# Nanobody replacements against a Paenibacillus GAF domain-containing protein

Target, a GAF domain-containing protein from Paenibacillus: MKDIIDSLKHFKLTKEIRTLLTQIHPMNKRQSDLYNVFKKLYDSELIGDQELFSLQTRLSLSHYCMTMEEKLNGLLCGAYLFEEDEKRLWFGAGPSIPDGYKEYSHGLDVKMDIPGGAEEPIYLRNTLIVSNIERGEDIVTLNHKKEMMADGFKSYCCTPLEYQGKMIGHTVLFSDQLRDFSGSEIDMFQDHRNQIEKRLSQIKDEIIFILKKSQ

Starting nanobody, numbered sequentially along the chain: DVQLVESGGGLVQPGGSLRLSCAASGFTIEGSVLGWFRQAPGKEREFIGAIIVKAETIFYAISEKGRFTISRDNSKNTLYLQMNSLRPEDTAVYYCAKSKGSSVSSFDGFDYWGQGTLVTVSS

Co-folded model of the target and the binder:
């Protein structure tokens, strides 16, 4: 939610819309509250059809992450968009992901982060489970591992978002505990994504373009 | 001599479970990258998942949907595949495999293969 609101700072907002945004309490925000803001931006001709669809899609992705955090107690969910040409991951949603990790991981160059050209066979095309970030050999760069540990992460599970056989994004569950991830937890994490995968495949490049501007 | 011997295959009803074993000899699994594959009749061999033992890291083909889990027992030098909620389309010969690489940076696919164990899922 906060990340979507921050991205709205790139538009020239009317006084009415600024007032509406200040009335939305961060802890009480609902999808309908932000949808109303998007509608007012659209009705005011401040955004076009593609921007509206992009914002609605990012809101759906944020809702998916919140649902996973509710269903999978004690885990933090993040979702990233994949830029295939540059092999970069751009932060899309993560309601409970710490700001330090968001800043580190936004625009992450996967080719440089995974040694020896292993990004395709290990990371980009598979569900990856790292049960012990501290003890394991470096799956990612030392700097990335240090950032994860500094944010209190001890283990994680990540899996691609795919549409029609192509990777369009990546999702992650972080834990503050050393642990494996059960088959039922992985199944839950992969469940209910078909709608957001389809939507994301339609607008991914425009969302990435917007996200790059917010840096 | 690197050898991998799969066992535990057989006939199982839909919805059932089965645990496959891969006994390794000629090397220690603790320093290895090991994986599971399957090949259904008339299809290409399909990757299921793998473990990089030193990294305490497992990766699964996205298609597996959490029904299969990989584990190992270092003291028995054995890799396992737990298969749950089995379906007729899981009918295949299942293979254990080893990479020449021992780490993420040295991994370049799988080089050594077992003879396979047949799993048949049928009512």
């Amino acid at each position: 939610m906060k990340d979507i609101i921050d991205s709205l700072k790139h538009f020239k907002l009317t006084k009415e819309i600024r007032t509406l945004l200040t009335q939305i309490h961060p802890m009480n925000k609902r999808q309908s509250d932000l949808y109303n803001v998007f509608k007012k931006l659209y009705d005011s001709e401040l955004i076009g059809d593609q921007e509206l669809f992009s914002l609605q899609t990012r809101l759906s992705l944020s809702h998916y992450c919140m649902t996973m955090e509710e269903k999978l107690n004690g885990l933090l969910c993040g979702a990233y968009l994949f830029e295939e040409d540059e092999k970069r991951l751009w932060f899309g949603a993560g309601p409970s992901i710490p700001d330090g990790y968001k800043e580190y991981s936004h625009g992450l160059d996967v080719k440089m982060d995974i040694p020896g050209g292993a990004e395709e066979p290990i990371y980009l095309r598979n569900t990856l489970i790292v049960s012990n970030i501290e003890r394991g050999e470096d799956i990612v760069t030392l700097n990335h591992k240090k950032e994860m540990m500094a944010d209190g992460f001890k283990s994680y599970c990540c899996t691609p978002l795919e549409y029609q056989g192509k990777m369009i994004g990546h999702t992650v569950l972080f834990s503050d505990q050393l642990r494996d991830f059960s088959g039922s937890e992985i199944d839950m994490f992969q469940d209910h994504r078909n709608q957001i995968e389809k939507r994301l495949s339609q607008i991914k490049d425009e969302i990435i373009f917007i996200l790059k501007k917010s840096q | 001599d690197v050898q991998l011997v799969e066992s535990g295959g057989g006939l199982v009803q839909p919805g059932g479970s089965l645990r496959l074993s891969c006994a390794a000899s000629g090397f220690t699994i603790e320093g290895s990258v090991l994986g599971w594959f399957r090949q259904a009749p008339g299809k290409e061999r399909e990757f299921i998942g793998a473990i990089i033992v030193k990294a305490e890291t497992i990766f699964y083909a996205i298609s597996e949907k959490g029904r299969f889990t990989i584990s190992r027992d270092n003291s028995k030098n054995t890799l396992y595949l737990q298969m749950n909620s089995l379906r007729p389309e899981d009918t295949a010969v299942y293979y254990c495999a080893k990479s020449k690489g021992s780490s993420v940076s040295s991994f370049d696919g799988f080089d050594y293969w077992g003879q396979g164990t047949l799993v048949t899922v049928s009512s």

All structures and effects below are computed from models of the interface, not measured.

## V53P

Binder Val53, in CDR2, has no consistent target contact. Predicted affinity falls sharply with proline, and the starting design remains the baseline. The variant cannot be placed reliably on the target, perhaps because proline restricts the loop's backbone.

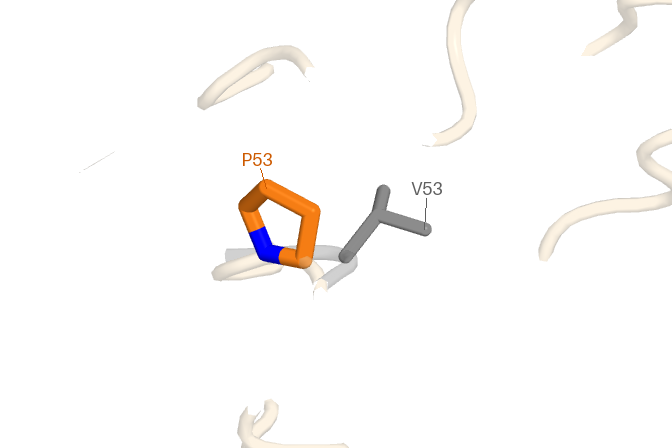
V53P on the earlier pose, old side chain gray and new orange, with no target residue (blue elsewhere) near enough to draw. The close-ups each come from a single predicted structure, whose polar contacts are dashed; some don't hold up in repeat predictions, and the text doesn't count them.

## I52H

Binder Ile52 only grazes target Ile122. Histidine is computed to be unfavorable. It finds no steady partner, while binder Thr57 loses target Leu128 and binder Val104 loses target Ile122. A polar ring may unsettle the neighboring hydrophobic packing.

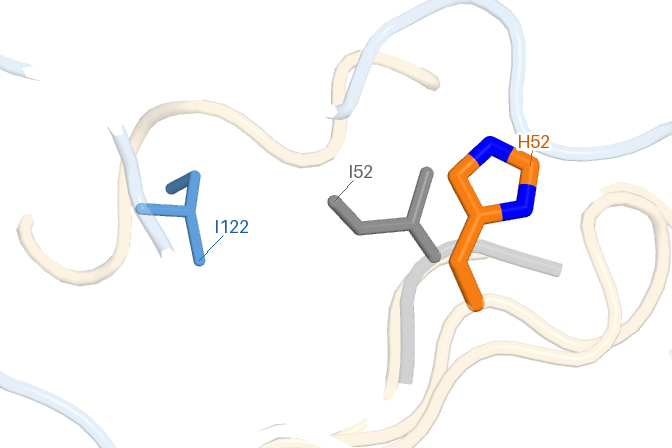
I52H beside target Ile122.

## K54Y/T57Y/S103G

Binder Thr57 rests against target Leu128, Val130 and Ile139, while binder Lys54 and Ser103 lack regular partners. The variant comes out behind in the prediction. It docks differently, with Tyr54 hydrogen-bonding to target Asp33 and Tyr57 to target Arg58. Tyrosine may fit poorly in threonine's original site, though its effect is not isolated.

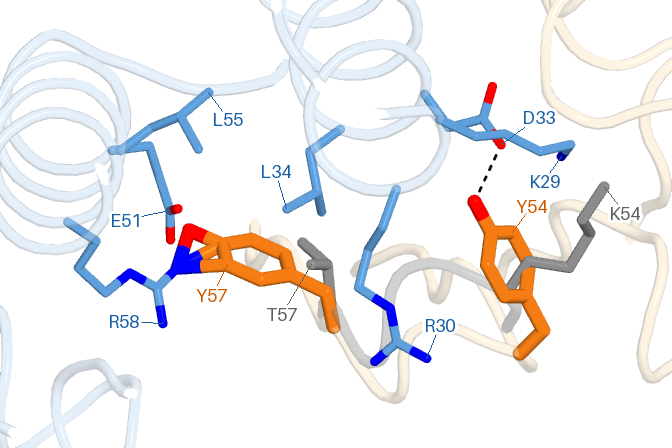
T57Y and K54Y near target Arg30, Asp33, Leu34 and Arg58, with the old binder laid onto the new pose.

## K54N/F59Y/S105N

Binder Phe59 lies against target Ile122, Asn126 and Leu128. The binder's Lys54 is free, and its Ser105 brushes target Pro115 and Gly116. Predicted affinity falls. Tyr59 keeps the same partners, Asn54 grazes target Arg135 and Asn105 meets target Pro115, so the contacts do not explain the loss.

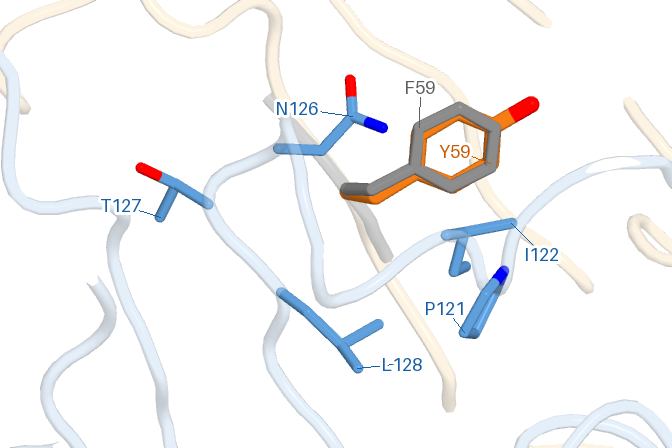
F59Y among target Ile122, Asn126 and Leu128.

## E56V/T57Y/V104R

Binder Glu56 forms a salt bridge with target Arg135 and a backbone hydrogen bond with Ser131. Binder Thr57 sits on the hydrophobic patch around target Val130, and binder Val104 touches target Ile122 and Ile139. Together, the replacements are computed to be strongly unfavorable.

Val56 keeps the backbone bond but loses the salt bridge, Tyr57 reaches the backbone of target Glu137, and Arg104 pairs with target Glu120. Binder Phe59 also leaves target Ile122 and Asn126. The new polar contacts probably cannot repay the lost packing and original salt bridge.

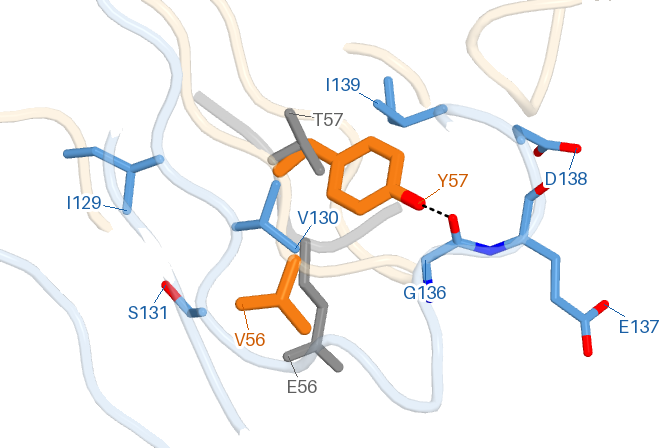
T57Y and E56V near target Val130, Ser131, Glu137 and Ile139.

## K54S/E56V/S105M

Of these binder residues, only Glu56 is firmly engaged, at target Ser131, Asn132 and Arg135. The prediction puts this variant far behind. No dependable pose emerges; removing the salt bridge may contribute, but the replacements cannot be separated.

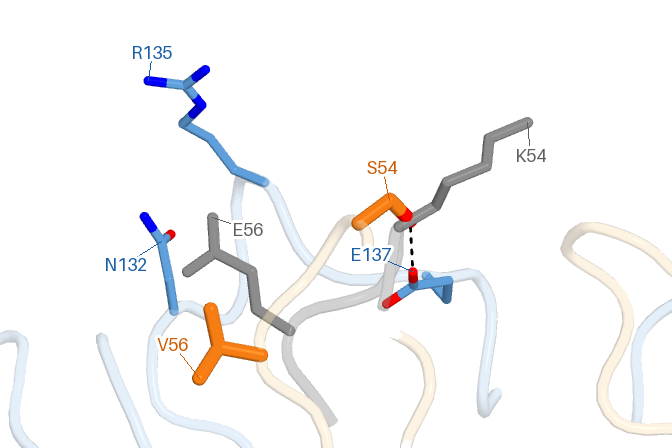
E56V and K54S with target Asn132, Arg135 and Glu137.

## S106K

Binder Ser106, in CDR3, makes no lasting contact with the target. Predicted affinity rises with lysine, and this variant becomes the baseline. Lys106 has no steady partner either, so direct contacts do not explain the gain. An effect on loop shape or long-range electrostatics is possible.

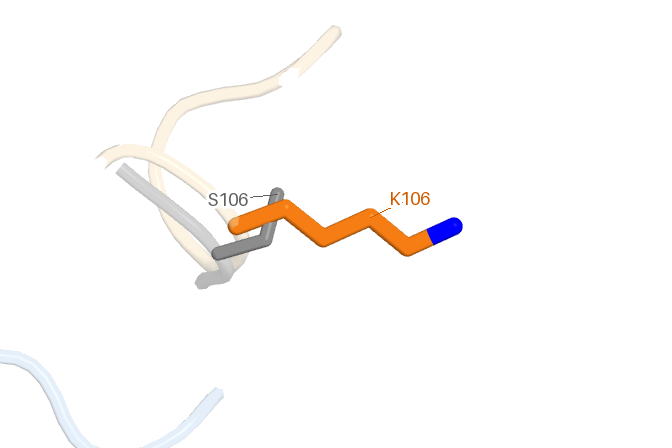
S106K, with no target residue close enough to draw.

## S103N/V104Y/S105Y

In the new baseline, binder Ser103 hydrogen-bonds to target Asp138, binder Val104 touches target Ile122 and Asp138, and binder Ser105 meets target Gly116. The combination is computed to be unfavorable. Asn103 is unengaged, Tyr104 keeps target Ile122, and Tyr105 lies against target Ile114 and Pro115. Their loss of contact with Asp138, or the added bulk in CDR3, may be responsible.

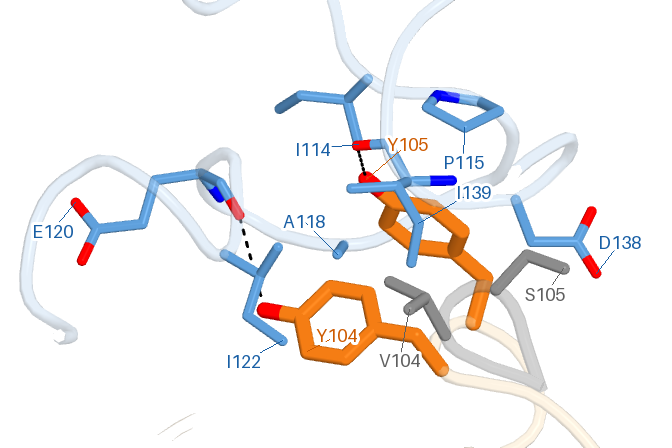
S105Y and V104Y near target Ile114, Pro115, Ile122 and Asp138.

## I52L/E56Y/S103R

Binder Ile52 skims target Ile122 and Ile139, binder Glu56 pairs with target Arg135, and binder Ser103 bonds to target Asp138. This variant comes out ahead in the prediction, and all three replacements join S106K in the baseline.

Leu52 now contacts target Glu137. Tyr56 keeps the backbone pairing with target Ser131 and spreads over Asn132, Arg135 and Gly136. Arg103 has no steady partner, while binder Ile62 gains target Asn126. The aromatic ring's broad surface plausibly offsets the lost salt bridge, although no single replacement can take the credit.

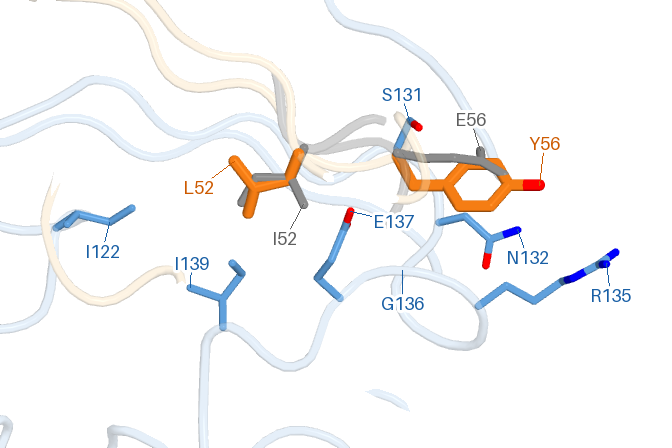
E56Y and I52L with target Ser131, Asn132, Arg135, Gly136 and Glu137.

## K54S/T57V/F107A

Binder Lys54 now engages the target loop from Arg135 to Glu137. Binder Thr57 hydrogen-bonds to target Glu137 and touches Ile139, and binder Phe107 leans on target Ile122. Predicted affinity is essentially unchanged, so the baseline stays.

Ser54 bonds to target Glu137, Val57 nestles against target Val130, Gly136, Glu137 and Ile139, and Ala107 loses contact. Valine's similarity in size to threonine probably helps it fit, though gains and losses may cancel.

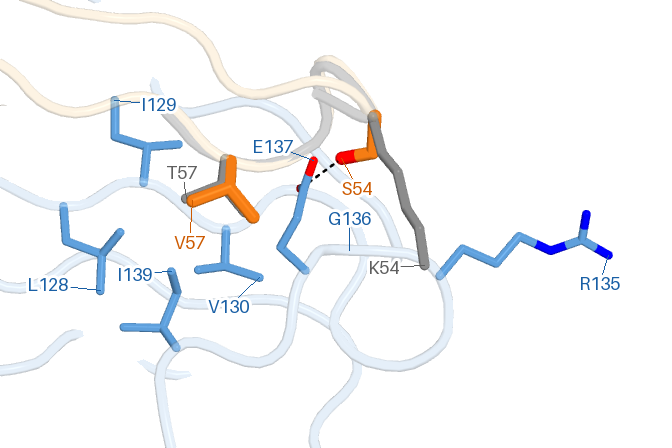
T57V and K54S near target Val130, Gly136, Glu137 and Ile139.

## Y56S

Binder Tyr56 covers target Asn132, Arg135 and Gly136. With serine, predicted affinity falls steeply. Ser56 retains the backbone bonding to target Ser131 and adds a hydrogen bond to Glu137, but the ring's packing disappears. Binder Tyr60 and Ile62 also lose target Ile129 and Asn126, respectively. This isolated replacement suggests that a side chain reaching across the loop matters more than an extra hydrogen bond.

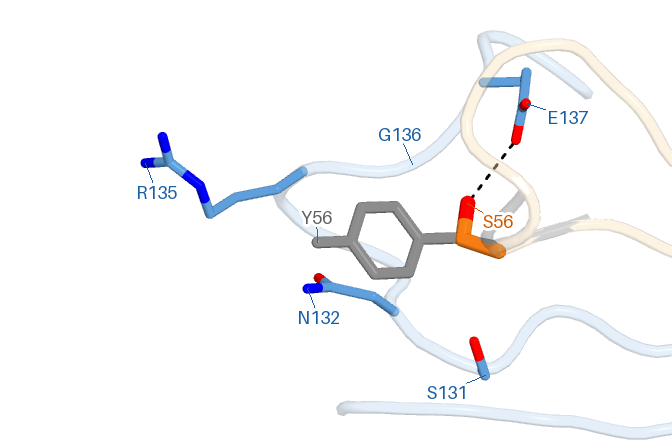
Y56S beside target Ser131, Asn132, Arg135 and Glu137.

## K54D/T57F/S105G

The binder's Lys54, Thr57 and Ser105 hydrogen-bond to the target's Arg135 backbone, Glu137 and Glu119, respectively. The replacements are computed to be highly unfavorable, and the model settles on no trustworthy pose. Aspartate might be repelled by target Glu137, and phenylalanine might crowd threonine's site.

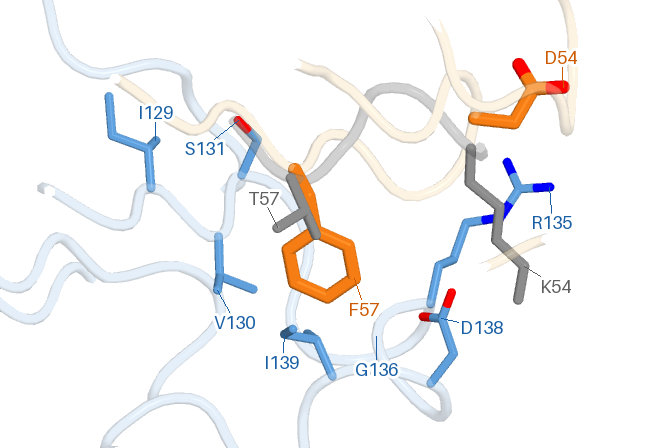
T57F and K54D with target Val130, Arg135, Asp138 and Ile139.

## T57R

Binder Thr57 contacts target Glu137 and Ile139. Arginine comes out far behind in the prediction. The pose shifts, with Arg57 bonding to the backbone of target Pro115 and touching Gly116 and Leu128. Binder Phe59 loses target Ile122, and binder Ile62 loses target Asn126. The long, charged side chain seems not to fit where threonine sits.

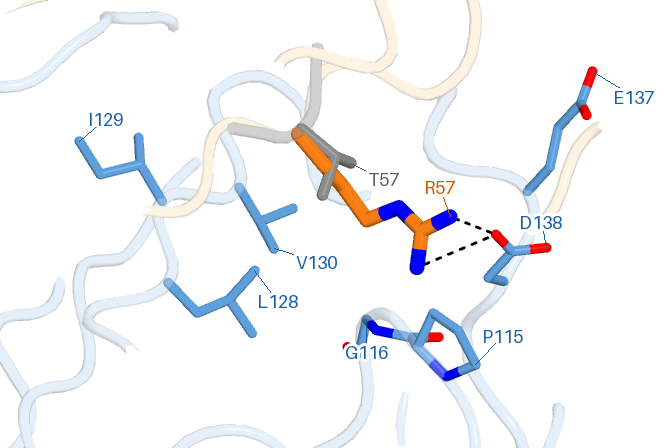
T57R near target Pro115, Gly116, Leu128 and Glu137.

## V53D/T57L/I58L

Binder Val53 and Thr57 both hydrogen-bond to target Glu137, and binder Ile58 pairs its backbone with target Ile129. Predicted affinity falls by a wide margin. With no reliable pose, the cause is uncertain. Aspartate may repel Glu137, while the leucines remove the beta-branching that tends to favor an extended strand.

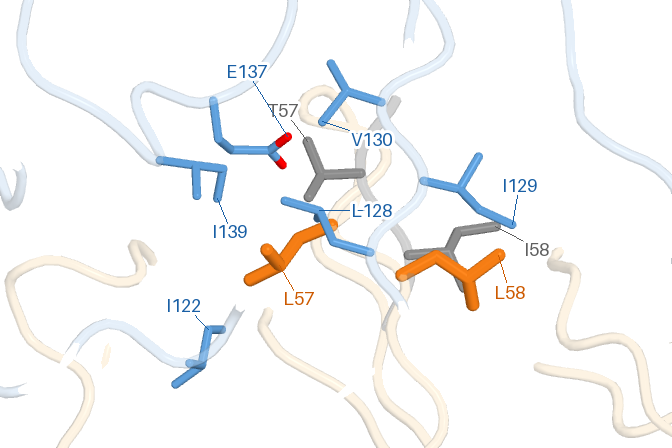
T57L and I58L laid onto the earlier pose, near target Leu128, Ile129, Val130 and Glu137.

## V104F/S105N/F107V

The binder's Val104, Ser105 and Phe107 contact target Ile139, Glu119 and Ile122, respectively. This variant is computed to be very unfavorable. Phe104 merely brushes target Ile122, Asn105 grazes target Asn126, and Val107 has no steady partner. Binder Ile62 also loses target Asn126. CDR3 appears to loosen as a whole.

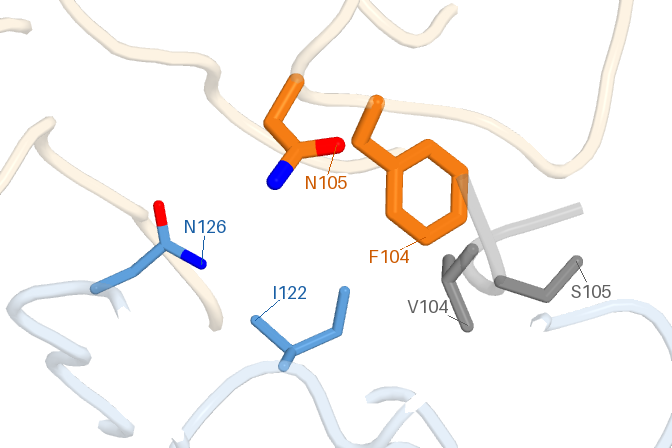
S105N and V104F near target Ile122 and Asn126, with the old binder laid onto the new pose.

## I52L/E56Y/S103R/S106K

The best design overall carries these four replacements. It comes out far ahead of the start in the prediction, with a confidently modelled interface.

Final sequence: DVQLVESGGGLVQPGGSLRLSCAASGFTIEGSVLGWFRQAPGKEREFIGAILVKAYTIFYAISEKGRFTISRDNSKNTLYLQMNSLRPEDTAVYYCAKSKGSRVSKFDGFDYWGQGTLVTVSS

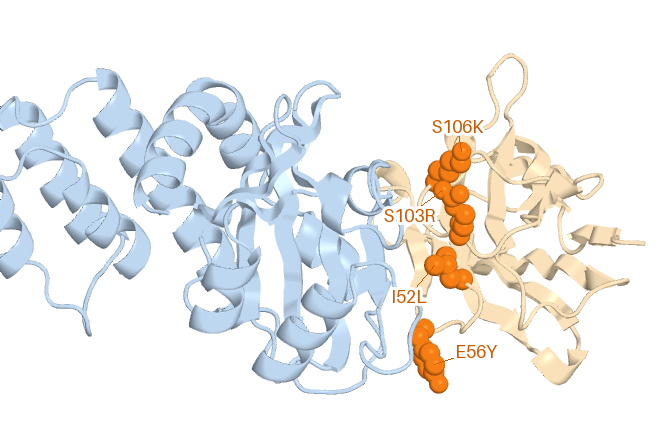
The final complex, target pale blue and binder pale orange, with side chains that differ from the start as orange spheres.

The predictions favor a binder that pairs with the target along a strand, using the backbones of binder Tyr56, Ile58 and Tyr60 against target Ser131, Ile129 and Thr127. Packing flanks this pairing, with binder Phe59 on target Ile122 and Leu128, and binder Ile62 on target Asn126, Pro160 and Glu162.

In CDR2, they favor tyrosine at 56 to cover the target's Arg135 loop, an aliphatic residue at 52, and a compact, beta-branched threonine or possibly valine at 57. In CDR3, they favor lysine at 106 for unclear reasons, and the best design keeps a small hydrophobic residue at 104 and a hydrogen-bonding serine at 105.

The clearest binder residues to avoid are histidine at 52, proline at 53, serine at 56 and arginine at 57. Other large side chains at 57 or 104, and aspartate at 53 or 54 near target Glu137, also accompany lower predicted affinity, though that evidence comes only from combined replacements.